# Shaping a nanobody against an IclR-type helix-turn-helix protein

The target, an HTH iclR-type domain-containing protein, or possibly one domain of it: MRKDKVQNLVKIVKCLKQSEEGWLWIREIARRTKLHHKTVSRLINTHLSMFVDIQKFEPFNVQMVRIKPGTDINGIFRFLSVMEKIGSEKK

The starting nanobody: QLQLVESGGGLVQAGGSMRLSCAASGSFRDSIAGWHRQAPGKQRELVAAILYGSTFYDDSVKGRFTISRDNTKNTVYLQMNSLKVEDTAVYYCARLNLGPSGETLYWGQGTQVTVSS

Structure prediction before any mutation:
């Protein structure tokens, strides 16, 4: 995984950590991380899906994200560090 | 028990402005708040939503309507400018609390907005 993508994933995880396992709207994560909301959605679904809950809440039709309760946050950062090394090698 | 009270509706000429208010008996800070509207013969539709510093607007109102909040008054506002006849509807304030025991949805009573040509 390229270094810039890992940096964006770290920003997203830090944002979710600061919410103390509460739900955040994708657009609010984007605002706090200064990323486009489509980028946030893609990175979460592609690389963080095993660590987070993603749920759409009616009637506001908003997608919300939280770190799964009980998740080891340092474990997420270690996972991203490993992914950076693998991605810097061609497969 | 959380209660939502809308105010500010009424009759306005096309091109005019109106501000809707939605006061709550409890804090909105950590909850999604917004406005829905229901025109005669139509389904209720989302108009605008706010959570912290993030907002959403339906394409039909983008650029004309502004949602905002005042956490010290536990109030959410909808500023409606450049009103059109098609904006005529009952406007409902809504709030979705996302608590540890689940989500709870609250609706206001609705306020009529009528835009005359």
């Amino acid at each position: 995984m390229r270094k810039d993508k890992v940096q964006n994933l770290v920003k997203i995880v830090k944002c979710l950590k600061q919410s103390e396992e509460g739900w955040l709207w994708i657009r609010e994560i984007a605002r706090r991380t200064k990323l486009h909301h489509k980028t946030v959605s893609r990175l979460i679904n592609t690389h963080l899906s095993m660590f987070v809950d993603i749920q759409k809440f009616e009637p506001f039709n908003v997608q919300m994200v939280r770190i799964k309760p009980g998740t080891d946050i340092n474990g997420i950062f270690r996972f991203l560090s490993v992914m950076e090394k693998i991605g810097s090698e061609k497969k | 028990q959380l209660q939502l009270v809308e105010s500010g509706g009424g009759l306005v000429q096309a091109g005019g402005s109106m501000r809707l208010s939605c006061a709550a008996s409890g804090s909105f800070r950590d909850s999604i708040a917004g406005w829905h509207r229901q025109a005669p013969g139509k389904q209720r539709e989302l108009v605008a939503a706010i959570l912290y510093g993030s907002t959403f607007y339906d394409d039909s109102v983008k650029g004309r309507f502004t949602i905002s909040r005042d956490n010290t008054k536990n109030t959410v506002y909808l500023q409606m400018n450049s009103l059109k006849v098609e904006d005529t509807a009952v406007y409902y304030c809504a709030r979705l609390n996302l608590g540890p025991s689940g989500e709870t949805l609250y609706w206001g009573q609705g306020t009529q907005v009528t835009v005359s040509s």

Let's begin with the site. The target offered a largely hydrophobic surface, with W23, L24, W25, P59 and F60 in loops and F57, V62 and M64 on strands. Beside it stood a charged helix carrying R27, E28, R31 and R32. The nanobody's CDR2 lay against that helix and the target's W25, while CDR1, CDR3 and several framework residues gathered around the target's F57, P59 and F60. Numbering is sequential along each chain and follows no antibody scheme.

Every structure and outcome here came from computational prediction, and none was measured. Each mutant was made from, and compared with, the best design so far, which we'll call the working design. Mutations always refer to the nanobody.

## I32M, F56I and L98I

The first mutant carried I32M, F56I and L98I, one in each CDR, and it ranked lower. Originally, I32 had rested on the target's F60 and M64, F56 on its W25, and L98 on its W23 and F57. The replacements were all hydrophobic too, but the mutant could not be placed reliably, so we can't say which contact suffered.

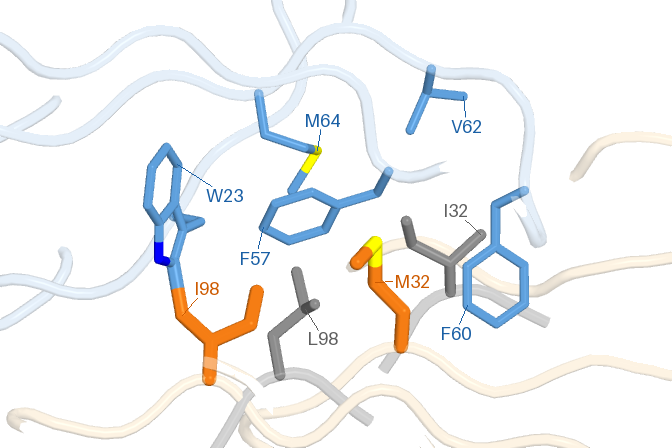
I32M and L98I, with old side chains in gray and new ones in orange, near target W23, F57, F60 and M64 in blue. The close-ups each come from a single predicted structure, whose polar contacts are dashed; the text counts only contacts that most of the models share.

## Y52K and F56W

Predicted affinity was lower with Y52K and F56W in CDR2. Lysine might look a natural partner for the target's E28, where the tyrosine had leaned, and tryptophan offered a larger ring to the target's W25. The modelled pose was too uncertain to support either pairing.

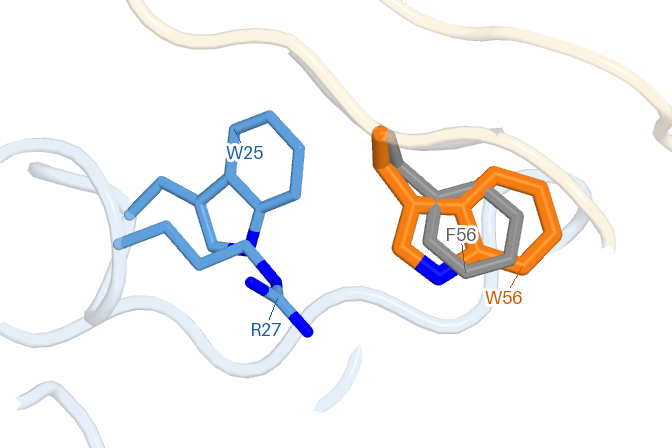
F56W near target W25 and R27, with the mutant overlaid on the earlier design's pose.

## A49G and L96I

A49G in CDR2 with L96I in CDR3 also ranked lower, leaving the starting nanobody in place. Both original residues had touched the target's F60, and the leucine reached its F57 as well. Removing a methyl group and moving a branch may have loosened that fit, though there was no trustworthy pose to check.

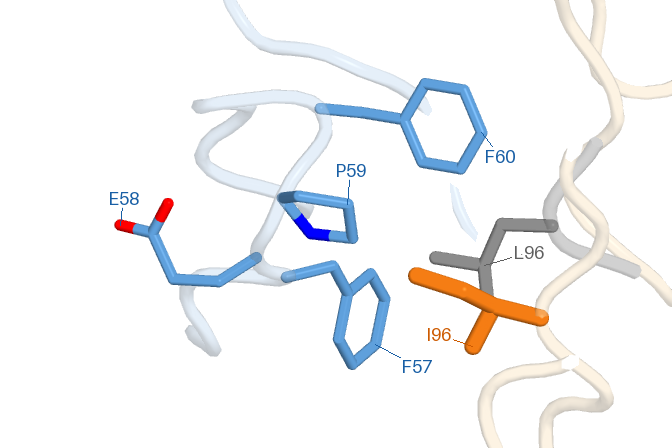
L96I beside target F57, E58, P59 and F60.

## F56Q and R95I

With F56Q in CDR2 and R95I in CDR3, the mutant ranked far higher and became the working design. Glutamine stayed against the target's W25, as phenylalanine had, and added a hydrogen bond to its R27. Nanobody position 95 only grazed the target's F60, before and after. An amide suited to the polar edge of the site is therefore the likelier explanation, although the mutations weren't tested apart.

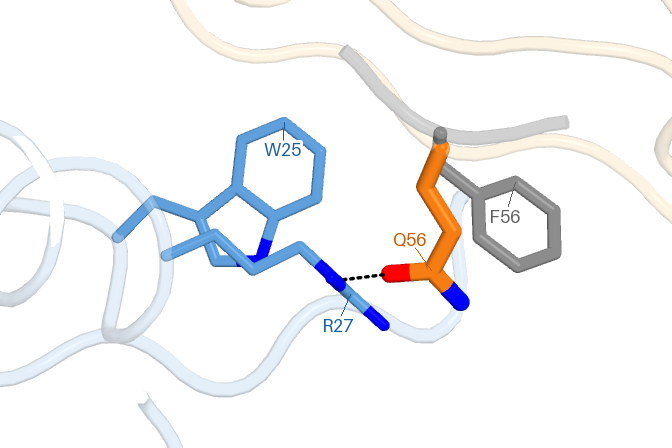
F56Q beside target W25 and R27.

## G53R and Q56I

Next came G53R and Q56I in CDR2, and predicted affinity was lower. Where glycine had hardly met the target's helix, arginine now lay against its R31, positive beside positive. Isoleucine kept contact with the target's W25 but couldn't hydrogen-bond to its R27. Either cost could account for the result.

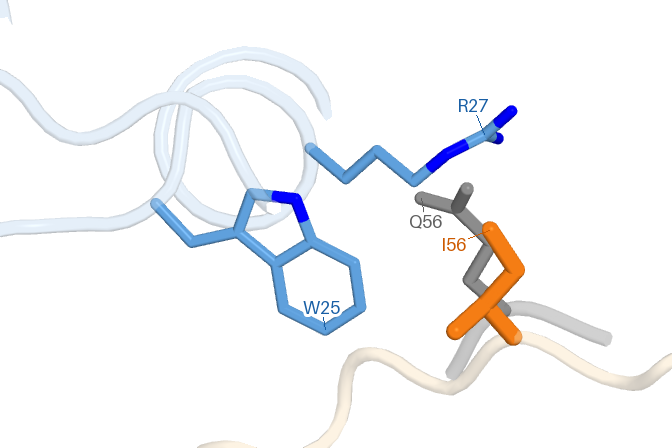
Q56I beside target W25 and R27.

## G53F and L98W

The mutant combining G53F in CDR2 and L98W in CDR3 ranked lower. Tryptophan met the same target residues as leucine had: W23, F57 and M64. Phenylalanine settled against the target's R31, while next door the nanobody's S54 lost its backbone hydrogen bond to the target's E28. Added bulk may have nudged CDR2 out of position.

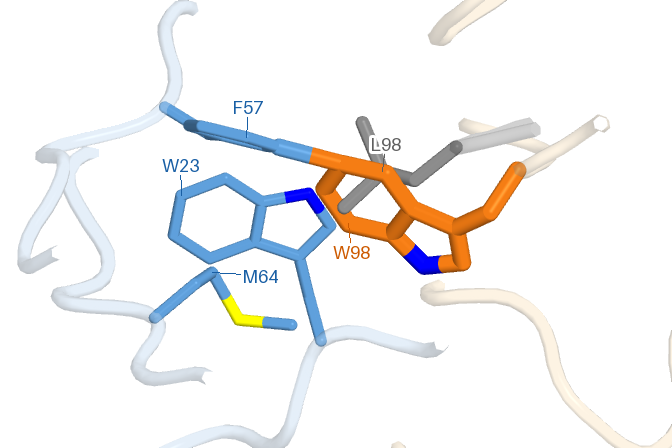
L98W among target W23, F57 and M64.

## Y52R and I95R

Y52R in CDR2, together with the reversal I95R in CDR3, gave lower predicted affinity. The tyrosine's contacts with the target's L24 and E28 disappeared, and its replacement sat near the target's R32, where repulsion was plausible. Nanobody position 95 remained marginal. Elsewhere, the nanobody's A49 lost touch with target F60, and its L98 with target W23, suggesting a wider shift.

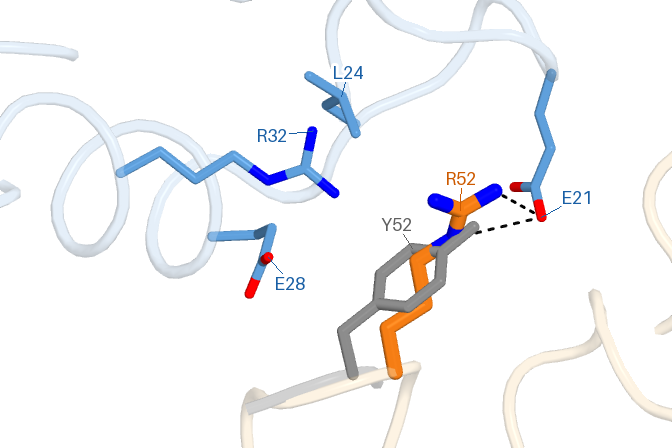
Y52R near target E21, L24, E28 and R32.

## I32M, L51F and I95R

I32M in CDR1, L51F in CDR2 and I95R in CDR3 together ranked higher, and all three entered the working design. Leucine had touched only the target's W25, whereas phenylalanine spread across its L24, W25, E28 and M64. Methionine kept isoleucine's contact with target F60 and exchanged target M64 for W25 and V62. Arginine, like the isoleucine it replaced, merely brushed target F60.

Fuller coverage of the hydrophobic surface probably helped. Notice that I32M and I95R had each appeared in a lower-ranked mutant, so a group's outcome needn't hold for each member.

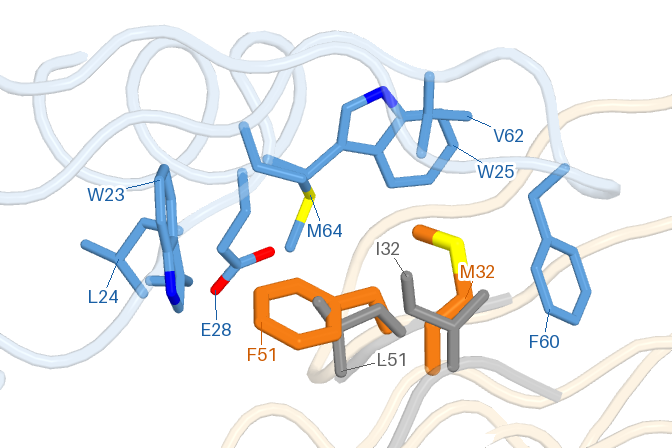
L51F and I32M near target L24, W25, E28, F60, V62 and M64.

## F51Y and S54N

Predicted affinity was far lower for F51Y with S54N, both in CDR2. The serine had nestled against the target's W25, R27 and E28, hydrogen-bonding to the helix backbone and to the glutamate's side chain. Asparagine is polar too, but may have been too large for that niche. With no dependable pose, we can't separate its effect from the tyrosine's.

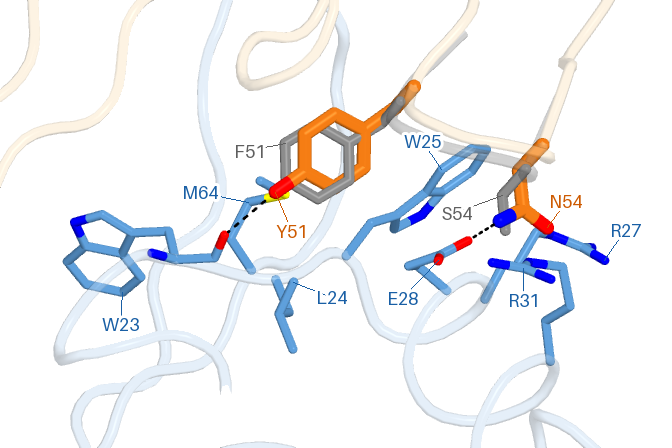
S54N and F51Y near target L24, W25, R27, E28 and M64.

## F51Y and G53W

Pairing F51Y with G53W in CDR2 also ranked far lower. Tyrosine gained a hydrogen bond to the backbone of the target's W23 but gave up contact with its E28. Tryptophan leaned on the target's R31, and the backbone hydrogen bond that glycine made to target E28 in the working design was gone. The new contacts apparently didn't repay a looser hold on that glutamate.

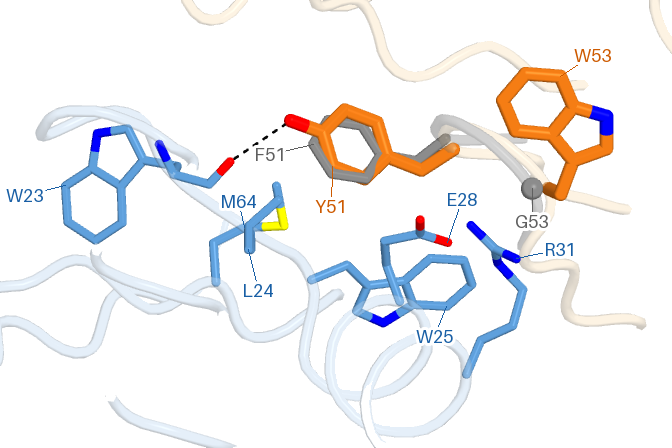
F51Y and G53W near target W23, W25, E28 and R31.

## A94M and E103V

In CDR3, A94M and E103V left predicted affinity far lower. Alanine had sat against the target's F60, and glutamate against its F57. A long methionine may have crowded target F60, but the mutant's placement was too doubtful to show it.

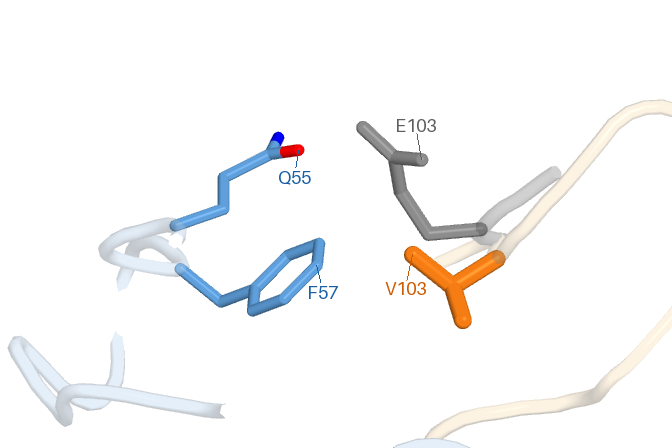
E103V near target Q55 and F57, with the mutant overlaid on the earlier design's pose.

## Y52K and L105W

The mutant with Y52K in CDR2 and L105W in CDR3 ranked far lower. Leucine had touched just the target's P59, while tryptophan covered its E58, P59 and F60 and hydrogen-bonded to the E58 backbone. Lysine kept tyrosine's contact with target E28 and added target L24. However, it also brought positive charge near the target's R32, and the nanobody's L96 came away from target F60. Those costs may have outweighed the extra contacts.

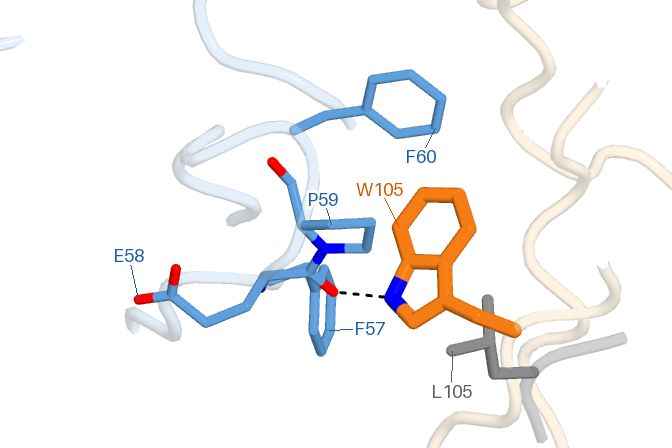
L105W beside target F57, E58, P59 and F60.

## F51Y and L96Y

F51Y in CDR2 with L96Y in CDR3 gave far lower predicted affinity. Phenylalanine had covered the patch around the target's W25, and leucine had lain against its F57 and F60. Tyrosines may have been too bulky or polar there, though no reliable pose emerged.

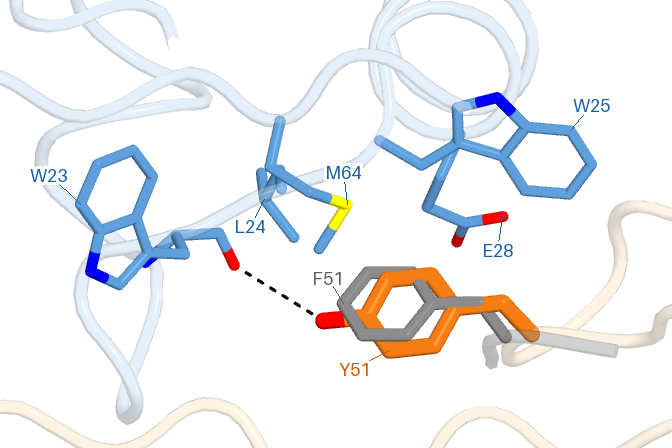
F51Y near target W23, L24, W25, E28 and M64.

## F51L and Y52G

With F51L and Y52G in CDR2, the nanobody ranked lower. Leucine held on to the target's W25, E28 and M64 but no longer reached its L24, and glycine left little of tyrosine's contact with target E28. Removing both rings probably left this surface less well covered.

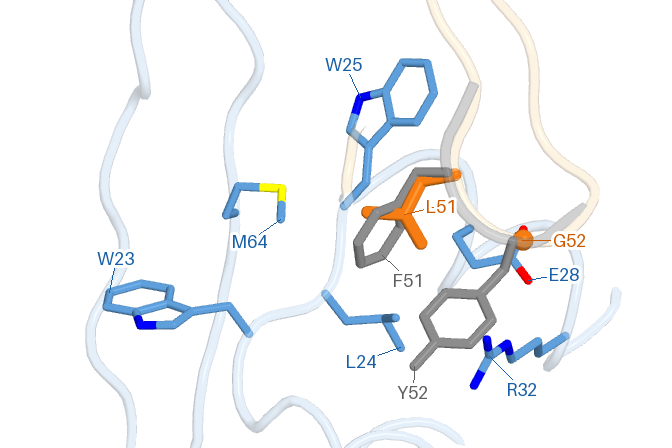
F51L and Y52G near target L24, W25, E28, R32 and M64.

## G34W, S54R and L98W

Predicted affinity was far lower after G34W in CDR1, S54R in CDR2 and L98W in CDR3. Glycine had skimmed the target's F60, serine had bonded to its helix, and leucine had met its W23, F57 and M64. All three grew, and arginine would face a helix already rich in arginines. Crowding and repulsion remain guesses, because the pose was uncertain.

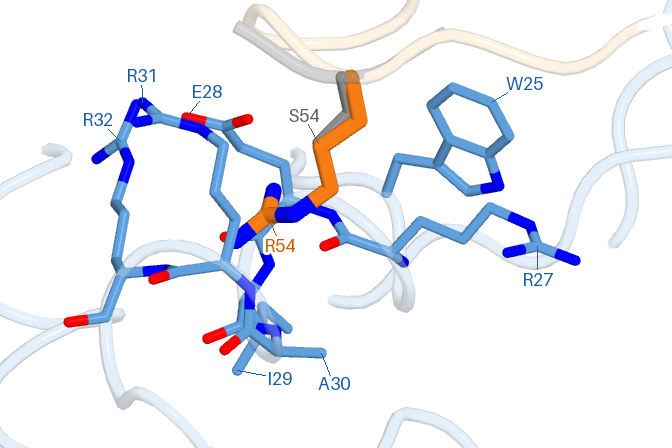
S54R near target W25, R27, E28, R31 and R32, with the mutant overlaid on the earlier design's pose.

## F51Y, S54I and L98E

F51Y and S54I in CDR2, joined by L98E in CDR3, ranked far lower. Again the mutant couldn't be positioned with confidence. Chemistry suggests two mismatches: isoleucine lacked serine's hydroxyl for bonding to the target's helix, and glutamate put a charge where leucine had met the target's hydrophobic W23, F57 and M64.

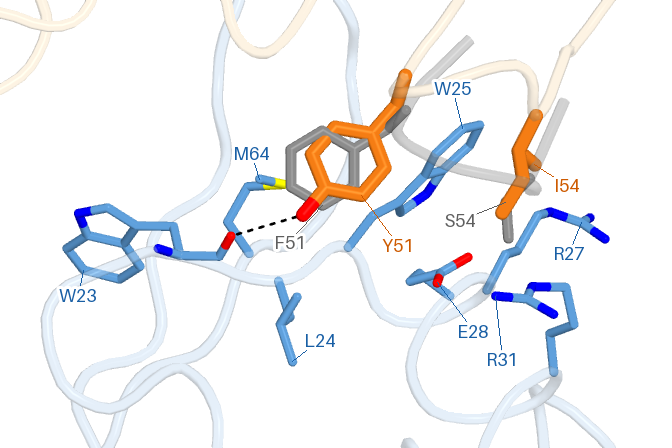
S54I and F51Y near target L24, W25, R27, E28 and M64.

## F51Y and L98I

Combining F51Y in CDR2 with L98I in CDR3 gave lower predicted affinity. Both new side chains kept their predecessors' partners, and tyrosine even added a hydrogen bond to the backbone of the target's W23. The contacts don't explain this one.

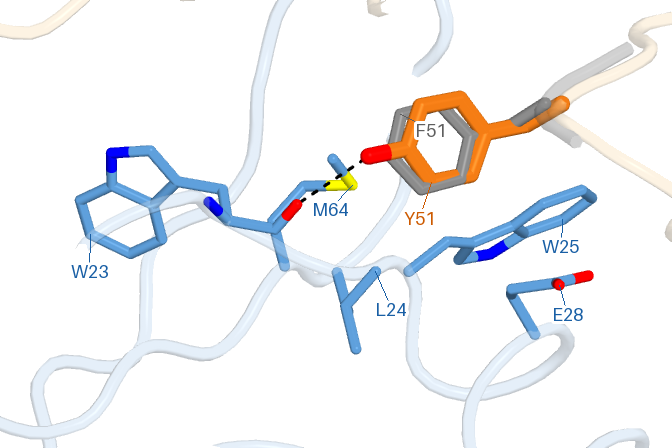
F51Y among target W23, L24, W25, E28 and M64.

## E103S and L105V

The CDR3 pair E103S and L105V ranked higher, and both were kept. Serine still touched the target's F57 and valine its P59, while the backbone of the nanobody's P100 gained a hydrogen bond to the target's R66. The smaller side chains may have let the loop settle differently, though neither can take the credit alone.

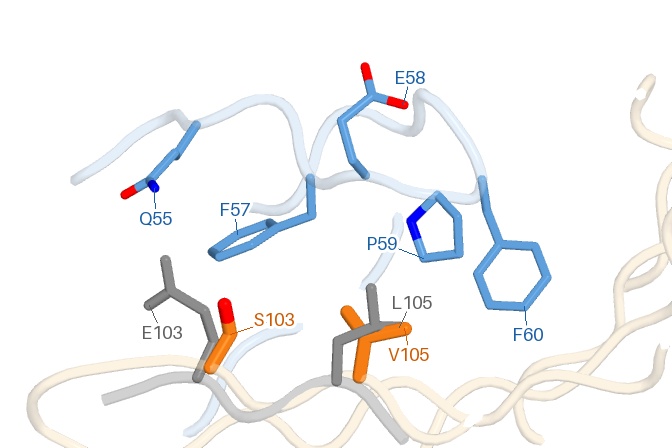
L105V and E103S near target Q55, F57, E58, P59 and F60.

## I32M, L51F, F56Q, E103S and L105V together

That mutant was the best overall and ranked far higher than the start, with a confidently predicted interface. It carried I32M, L51F, F56Q, E103S and L105V, position 95 having returned to arginine.

Its sequence: QLQLVESGGGLVQAGGSMRLSCAASGSFRDSMAGWHRQAPGKQRELVAAIFYGSTQYDDSVKGRFTISRDNTKNTVYLQMNSLKVEDTAVYYCARLNLGPSGSTVYWGQGTQVTVSS

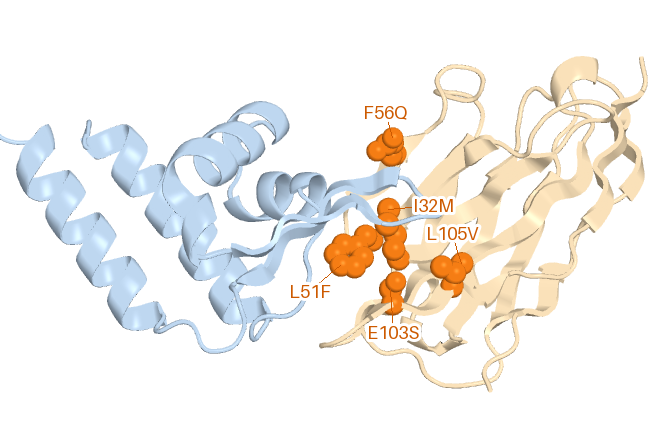
The whole final complex, with the target in pale blue, the nanobody in pale orange and side chains that differ from the start as orange spheres.

So what does this target want? The predictions favored a close hydrophobic fit around its F57, P59 and F60. The nanobody's M32, L46, A49, A94 and L96 surrounded target F60, its V105 and W107 met target P59, and its H36 bonded to that proline's backbone. Nanobody L98 covered target W23, F57 and M64. Smaller residues at nanobody positions 103 and 105 were favored as a pair, with the CDR3 backbone reaching target R66.

In CDR2, the predictions favored phenylalanine at 51, tyrosine at 52, glycine at 53, serine at 54 and glutamine at 56: rings for packing, followed by residues that could hydrogen-bond to the target's R27 or E28.

They disfavored positive charge at nanobody positions 52 and 53, near the target's arginines, as well as bulk at 53 and each replacement tried for S54 or L98. Every mutant with tyrosine at 51 ranked lower, even when it gained a hydrogen bond. Because mutations always came in groups, these preferences are inferences, but together they favor filling the hydrophobic surface without disturbing CDR2's hydrogen bonds to the helix.